# Mutational analysis of a nanobody directed at 6-carboxyhexanoate–CoA ligase

The target was 6-carboxyhexanoate–CoA ligase from Aquificota, an enzyme of biotin synthesis; the sequence used may represent only one domain.

Target sequence: MLLDRQIKELKKINQEIKKAGYNITPIIVGKFALTIYTQGMYPSNMISLLFPDIPLLEKVLKNLGFEKMGDFFVKEDIVVEVSKNFELITEGVFNQIEADGEIINVISLEDLLIDMMKQCVEGDETVCDLIKMLIKSYYSALDFHSIFRKAKDKRAVKKFREFQKSLYN

The binder was a 117-residue nanobody (VHH). Residues are numbered sequentially along each chain, without an antibody numbering scheme.

Starting sequence: QVQLQESGGGLVQAGGSLRLSCKASGIINGGYMGTWYRQAPGKERELVALITDHDKASTVDSVKGRFTISRDNVQNTVYLEMNNLKPEDTAVYYCNAEGYFSIDIYWGQGTQVTVSS

The two are predicted to dock like this:
Amino acid sequence: MLLDRQIKELKKINQEIKKAGYNITPIIVGKFALTIYTQGMYPSNMISLLFPDIPLLEKVLKNLGFEKMGDFFVKEDIVVEVSKNFELITEGVFNQIEADGEIINVISLEDLLIDMMKQCVEGDETVCDLIKMLIKSYYSALDFHSIFRKAKDKRAVKKFREFQKSLYN
Amino acid sequence: QVQLQESGGGLVQAGGSLRLSCKASGIINGGYMGTWYRQAPGKERELVALITDHDKASTVDSVKGRFTISRDNVQNTVYLEMNNLKPEDTAVYYCNAEGYFSIDIYWGQGTQVTVSS
């Protein structure tokens, strides 16, 4: 299974980052974070990672057999994107999730929903439906106060209020 | 519903050229990353080229300078131009499309490329 192979590669990346003396490991963002939160229901071909020391992450990827292709690193059919979108992580908050006996760092669900909402407000109804499903599934764990504080786009705030209200109907 | 239709494969002599096409039927909302993979018999599927939703194209080193990926957004078609083909390029070539937060990953059925010596 591709997801199992993706997690195995991520574990190797994290081990090498720790060996290099870093206390934190790269943070999963983008669609692969959705893959993680949905336990593989919405797969992605790509692992998107944020890490402050980009040269180190790129060196680790090369040492693990990945070949650089622009902002992407490829080994067979496994693709890693070295993301530069540091604005995706707000207030230094991220989650840790256990996957296959390893702790992995992932964008907070609140920040993931805010990122997804960018597509929803532009008319992608499929993404709007995903956001509704995630809000319903994770309602007790979500910090809506944080979402309303951090969402900058008024259209996004309106949609989040709308989706929150639909939980009670 | 989006479906991918591949064409352009076939038999070619070493040193020859082929152009693969991957036409998306239907409209993919937002941008998408287009990707070509290949799989030779008994080998793992491998990525050979990608083009981002902002038309940034890249290829793996083994085909660098010989393969070019491009996209026609009007025709919803991704192309793989293959030049100076070698017997080791023989494989089934698959196109793939993935939007940033799309529900599904779209795959073509594959097109055979055979390069004879």

The site on the target comprised a strand surface bearing Met69, Phe72 and Val74, a loop running from Tyr42 to Met46, and a helical region including Lys31, Asp115, Gln119 and Leu130. All structures and binding effects described here were computed, and none was measured. Every mutation was made in the binder, and each mutant was compared with the baseline, the best design at that point.

## 1. p.Tyr100Arg

Tyr100, in CDR3, only grazed the target's Gly30, Lys31, Asp115 and Gln119. With arginine in its place, predicted affinity rose. Arg100 formed a salt bridge with target Asp115, suggesting that a long, positive side chain suited this spot better than a loosely placed ring. The mutant became the baseline.

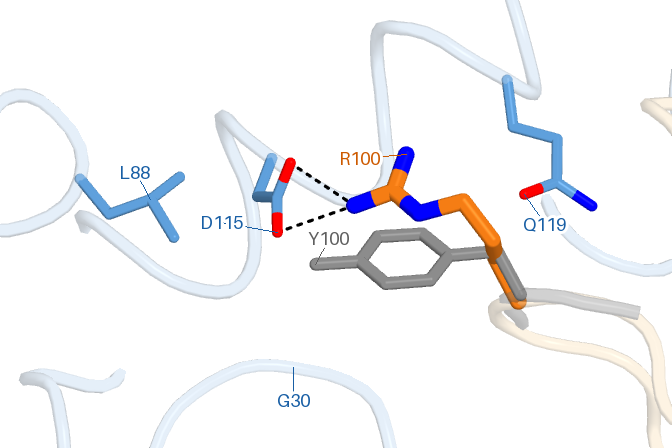
The p.Tyr100Arg mutation, with the old side chain in gray, the new one in orange and target residues Gly30, Leu88, Asp115 and Gln119 in blue. The close-ups each come from a single predicted structure, whose polar contacts are dashed; the text counts only contacts that most of the models share.

## 2. p.Phe101Leu + p.Ile103Leu + p.Ile105Val

In CDR3, Phe101 lay against the target's Gly30, Lys31, Leu112, Asp115, Met116 and Val127. Ile103 met target Tyr42, Thr126 and Leu130, and Ile105 rested on target Pro43, Ser44 and Asn45. The mutant was predicted to bind more weakly and was dropped.

Leu101 reached target Gln119 but lost Leu112, Asp115 and Val127, while Leu103 lost target Thr126. Val105 made only glancing contact, and the Arg100 salt bridge disappeared. Poorer filling of the surface was a plausible cause, although no single mutation could be blamed.

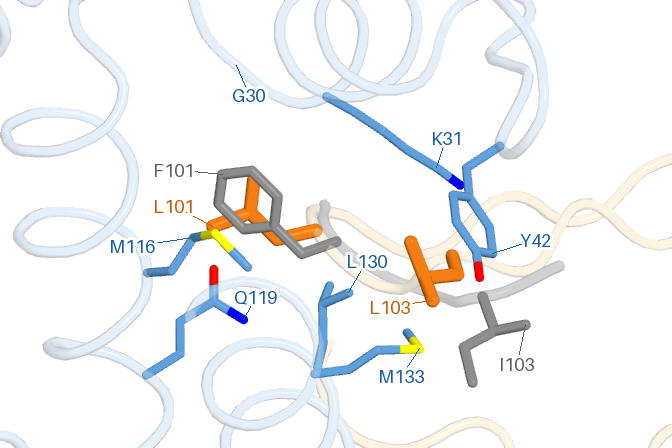
The p.Phe101Leu and p.Ile103Leu mutations among target residues including Lys31, Tyr42, Met116, Gln119 and Leu130.

## 3. p.Leu50Pro

Leu50, in CDR2, sat against the target's Met69 and Phe72. The predicted effect of proline was strongly negative, and leucine was retained. Pro50 touched the same residues, so the contacts did not explain the loss. Proline lacks a backbone amide hydrogen and may have disturbed the nanobody strand at this position.

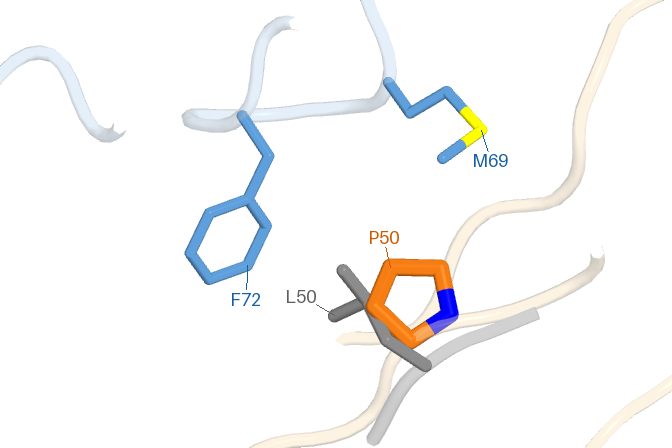
The p.Leu50Pro mutation beside target Met69 and Phe72.

## 4. p.Met33Leu

Met33, in CDR1, leaned on the target's Phe72. Leucine left predicted affinity essentially unchanged, and the baseline stood. Leu33 merely brushed target Met46 and Phe72, which suggested that close packing here contributed little.

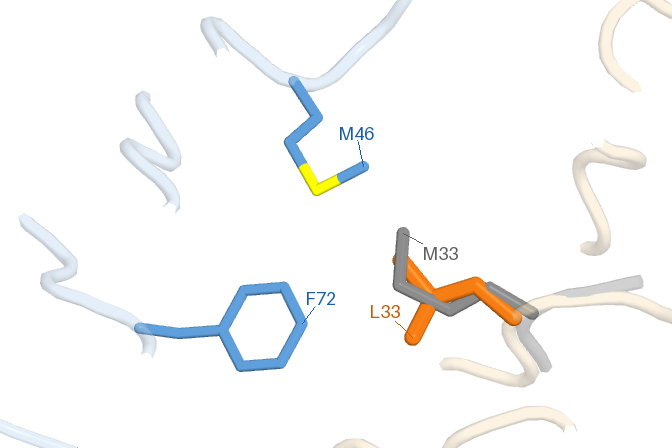
The p.Met33Leu mutation near target Met46 and Phe72.

## 5. p.Thr52Ile + p.Glu98Ile + p.Gly99Ser

Thr52, in CDR2, contacted the target's Phe72. In CDR3, Glu98 formed a salt bridge with target Lys31 and hydrogen bonds to Ser44 and the Asn45 backbone, while Gly99 lightly touched that same lysine. The combination was predicted to diminish binding severely and was discarded.

The mutant could not be placed reliably on the target. Isoleucine cannot reproduce the polar interactions of Glu98, which offered a likely explanation, but the other mutations may also have contributed.

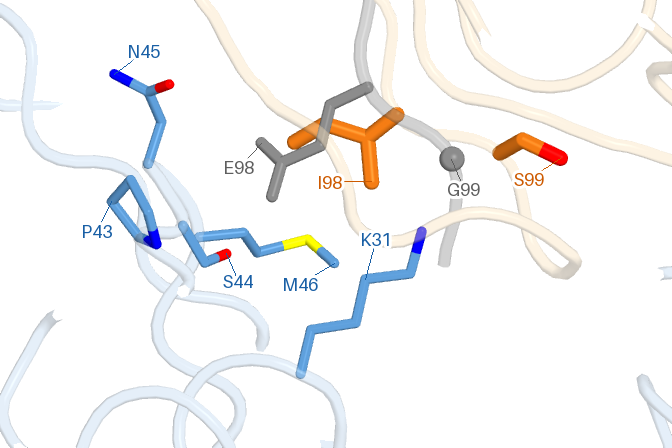
The p.Glu98Ile and p.Gly99Ser mutations with target Lys31 and the loop from Pro43 to Met46.

## 6. p.Ile105Gly

Ile105 covered the target's Pro43, Ser44 and Asn45. Removing its side chain had a neutral predicted effect, and the change was not kept. Gly105 made no persistent contact with the target. A hydrophobic group apparently gained little from lying on this largely polar loop.

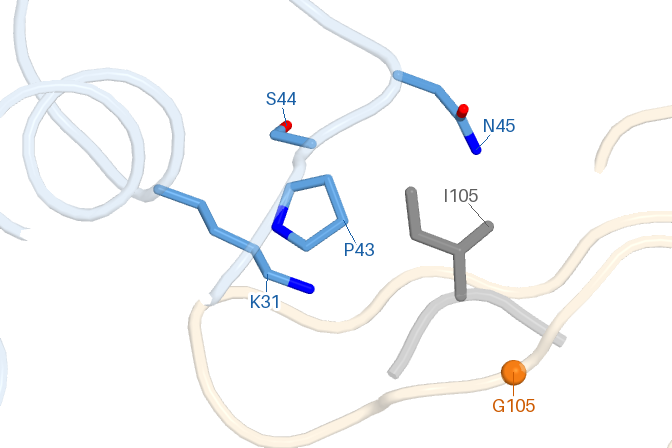
The p.Ile105Gly mutation near target Lys31, Pro43, Ser44 and Asn45.

## 7. p.Ser102Gly

Ser102, in CDR3, hydrogen-bonded to the target's Lys31 through both backbone and side chain. The glycine mutant was predicted to bind about as tightly as the baseline, which was retained.

Gly102 only skimmed target Lys31 and Val127, and the Arg100 salt bridge was lost. However, the backbone of binder Gly99 now bonded to target Lys31, and binder Met33 reached target Met46. These gains may have offset the losses.

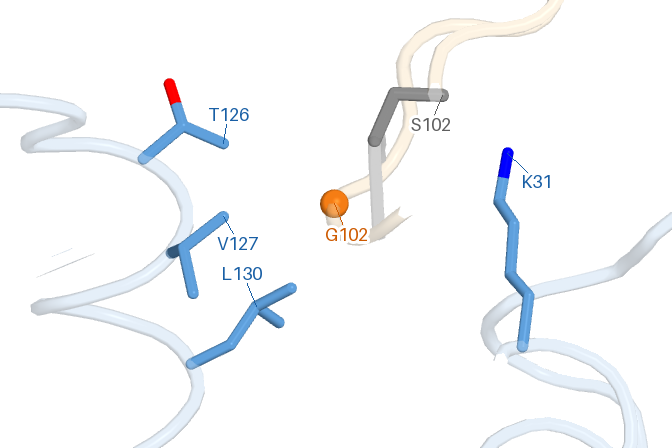
The p.Ser102Gly mutation with target Lys31, Thr126, Val127 and Leu130.

## 8. p.Glu98Pro

Glu98, which linked the target's Lys31 to Ser44 and Asn45, was here replaced alone. Predicted affinity fell sharply, and the mutant was rejected. No reliable binding geometry emerged. Proline may have distorted the backbone, but the similar result for the mutant containing Ile98 pointed to a shared cause, the loss of the carboxylate.

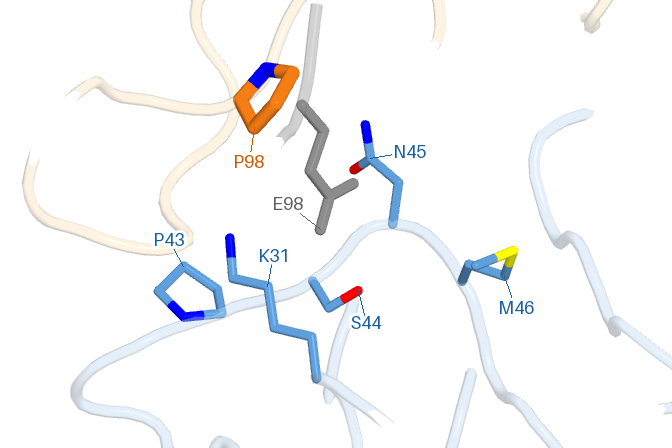
The p.Glu98Pro mutant laid onto the earlier design's pose, with target Lys31 and Pro43 to Met46.

## 9. p.Ile103Pro

Ile103 nestled against the target's Tyr42, Thr126 and Leu130. Proline was predicted to boost binding, and it joined Arg100 in the baseline.

Pro103 kept target Tyr42 and Thr126 but no longer reached Leu130. Binder Ser102 gained a hydrogen bond to target Asp124, while the Arg100 salt bridge was lost. Since packing did not increase, the benefit may have come from proline holding CDR3 in a favorable shape.

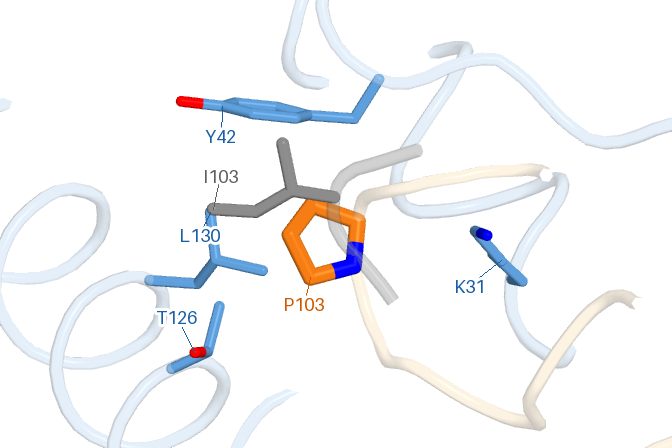
The p.Ile103Pro mutation with target Lys31, Tyr42, Thr126 and Leu130.

## 10. p.Ser58Thr

Ser58, in CDR2, abutted the target's Met69. Threonine made no appreciable difference to predicted binding and was not adopted. Thr58 preserved the contact, so its extra methyl group appeared to be tolerated. Elsewhere, binder Met33 parted from target Phe72 and binder Ser102 from target Asp124, with no evident net cost.

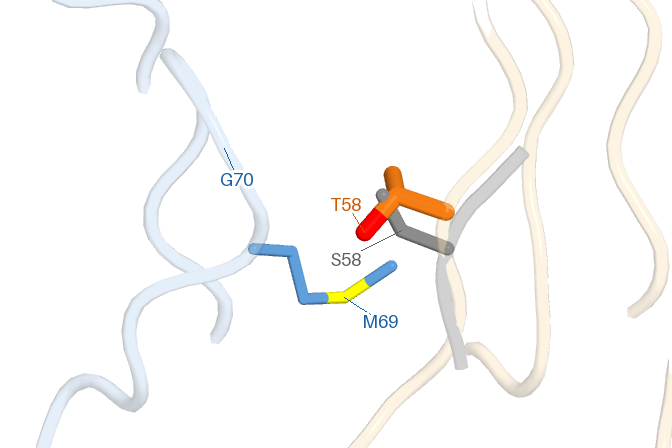
The p.Ser58Thr mutation beside target Met69 and Gly70.

## 11. p.Thr52Pro

Thr52 lay against the ring of the target's Phe72. With proline there, predicted affinity held level, and the baseline remained in place.

Pro52 maintained that packing, suggesting that the threonine hydroxyl was dispensable. The Arg100 salt bridge returned, but binder Ser102 lost its bond to target Asp124, and binder Asp55 approached the similarly charged target Asp71. These shifts may have balanced out.

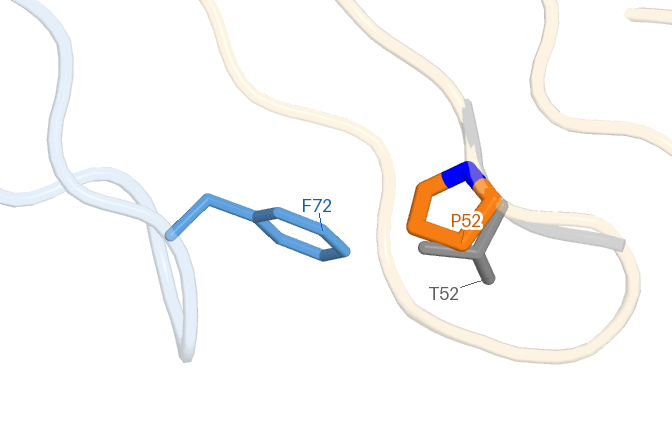
The p.Thr52Pro mutation beside target Phe72.

## 12. p.His54Asp

His54, in CDR2, had no lasting contact with the target. The predicted effect of aspartate was negligible, and histidine was kept. Asp54 likewise found no partner, which probably explained the indifference. A new backbone hydrogen bond between binder Arg45 and target Asp77 brought no evident advantage.

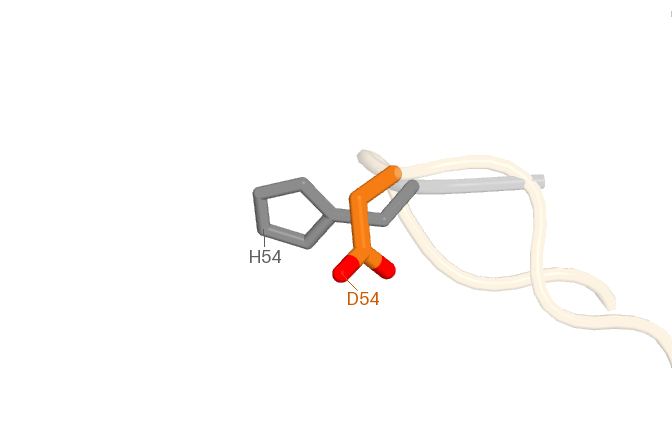
The p.His54Asp mutation, with no target residue close enough to be drawn.

## 13. p.Ser58Val + p.Asn96Arg + p.Pro103Thr

Ser58 touched the target's Met69, Asn96 in CDR3 hydrogen-bonded to target Asn45, and Pro103 met target Tyr42 and Thr126. The mutant was expected to be a far weaker binder and was set aside.

Its position on the target was too uncertain to assign contacts. A bulky arginine may have crowded target Asn45, and threonine may have loosened CDR3, but the effects could not be separated.

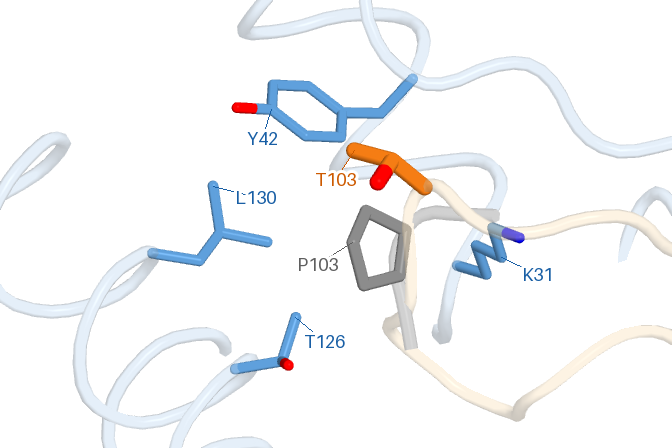
The p.Pro103Thr mutation with target Lys31, Tyr42, Thr126 and Leu130.

## 14. p.Pro103Leu

Pro103, resting on the target's Tyr42 and Thr126, was exchanged for leucine. Predicted affinity fell, so proline stayed.

Leu103 kept these contacts and added target Leu130, yet binder Phe101 lost target Val127 and binder Ser102 lost its bond to target Asp124. Together with the isoleucine comparison, this suggested that loop shape mattered more here than hydrophobic reach.

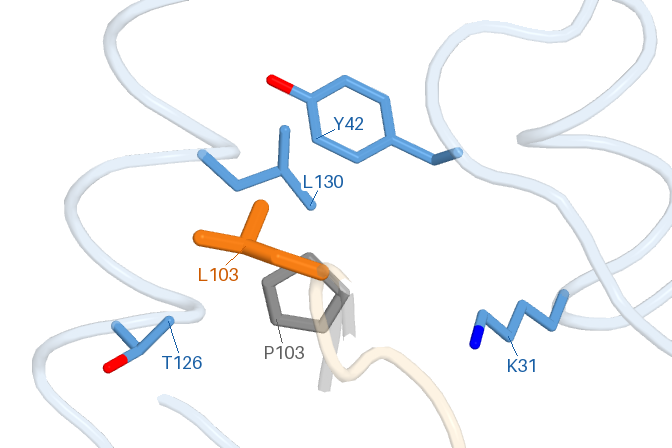
The p.Pro103Leu mutation with target Lys31, Tyr42, Thr126 and Leu130.

## 15. p.Leu50Glu + p.Arg100Leu + p.Ser102Leu

Leu50 spanned the target's Met69 and Phe72. Arg100 was by now only in slight contact with target Lys31 and Gln119, while Ser102 hydrogen-bonded to target Lys31 and Asp124. The mutant was predicted to bind much more weakly and was not carried forward.

Glu50 retained target Phe72 but lost Met69, and Leu100 settled on target Gln119. Leu102 kept the backbone bond to target Lys31 and touched Thr126, but gave up Asp124, as did binder Asn29. Placing a charge against a hydrophobic patch was plausibly costly, although Glu50 was never tested alone.

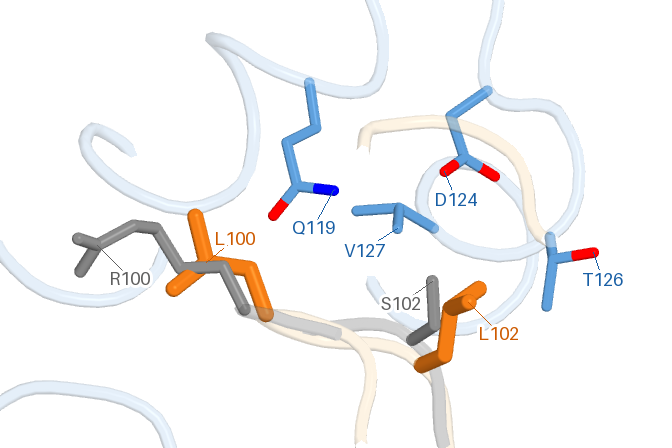
The p.Ser102Leu and p.Arg100Leu mutations with target Gln119, Asp124, Thr126 and Val127.

## 16. p.Gly31Phe + p.Gly34Leu + p.Thr52Pro

The binder's Gly31 and Gly34, both in CDR1, made no stable contact with the target, whereas Thr52 touched target Phe72. The predicted effect was positive, and the mutant became the baseline.

Binder Phe31 and Leu34 also stayed clear of the target, and Pro52 remained on target Phe72. However, binder Tyr32 now lay against target Met46 and Glu81 and hydrogen-bonded to the latter, while binder Asn29 left target Asp124. Because p.Thr52Pro alone had been neutral, replacing the flexible glycines may have repositioned CDR1, although the gain could not be assigned to any one mutation.

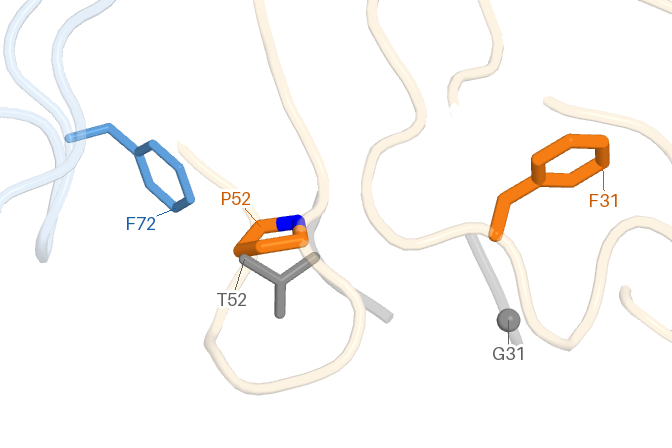
The p.Thr52Pro and p.Gly31Phe mutations, with target Phe72.

## The final design and the preferences of the target

The best design carried p.Gly31Phe + p.Gly34Leu + p.Thr52Pro + p.Tyr100Arg + p.Ile103Pro. Its interface was modelled with confidence, and it was predicted to bind far more tightly than the starting nanobody.

Final sequence: QVQLQESGGGLVQAGGSLRLSCKASGIINGFYMLTWYRQAPGKERELVALIPDHDKASTVDSVKGRFTISRDNVQNTVYLEMNNLKPEDTAVYYCNAEGRFSPDIYWGQGTQVTVSS

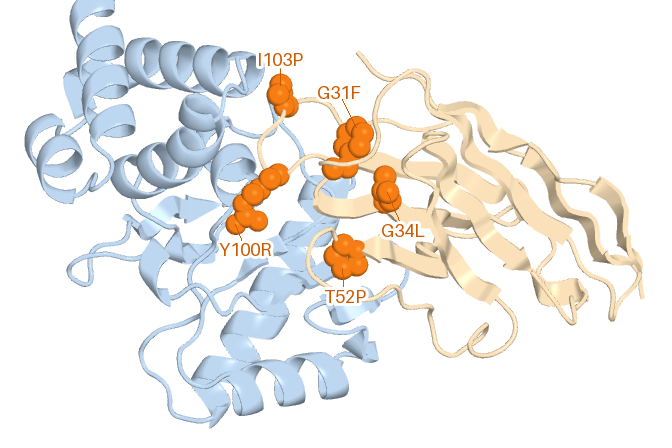
The final complex, with the target in pale blue, the binder in pale orange and side chains that differ from the start as orange spheres.

In CDR3, the predictions favored a glutamate at position 98, bridging the target's Lys31 and its Ser44–Asn45 loop, with binder Asn96 bonded to target Asn45. They were also consistent with a large aromatic residue at 101, against target Leu112, Met116 and Val127, although Phe101 was never changed alone. Proline at 103 was preferred to isoleucine or leucine beside target Tyr42 and Thr126. Arginine was preferred to tyrosine at 100, though its salt bridge was absent from the final model.

On the target's strands, the predictions favored hydrophobic cover of Met69, Phe72 and Val74, supplied by binder Leu50 and the untested framework residue Leu47. They also favored a CDR1 that brought binder Tyr32 to target Met46 and Glu81. Binder positions 33, 52, 54, 58, 102 and 105 tolerated the single substitutions tried.

The predictions argued against replacing Glu98, placing proline at 50 and, less certainly, introducing a charge at 50 or a bulky side chain at 96.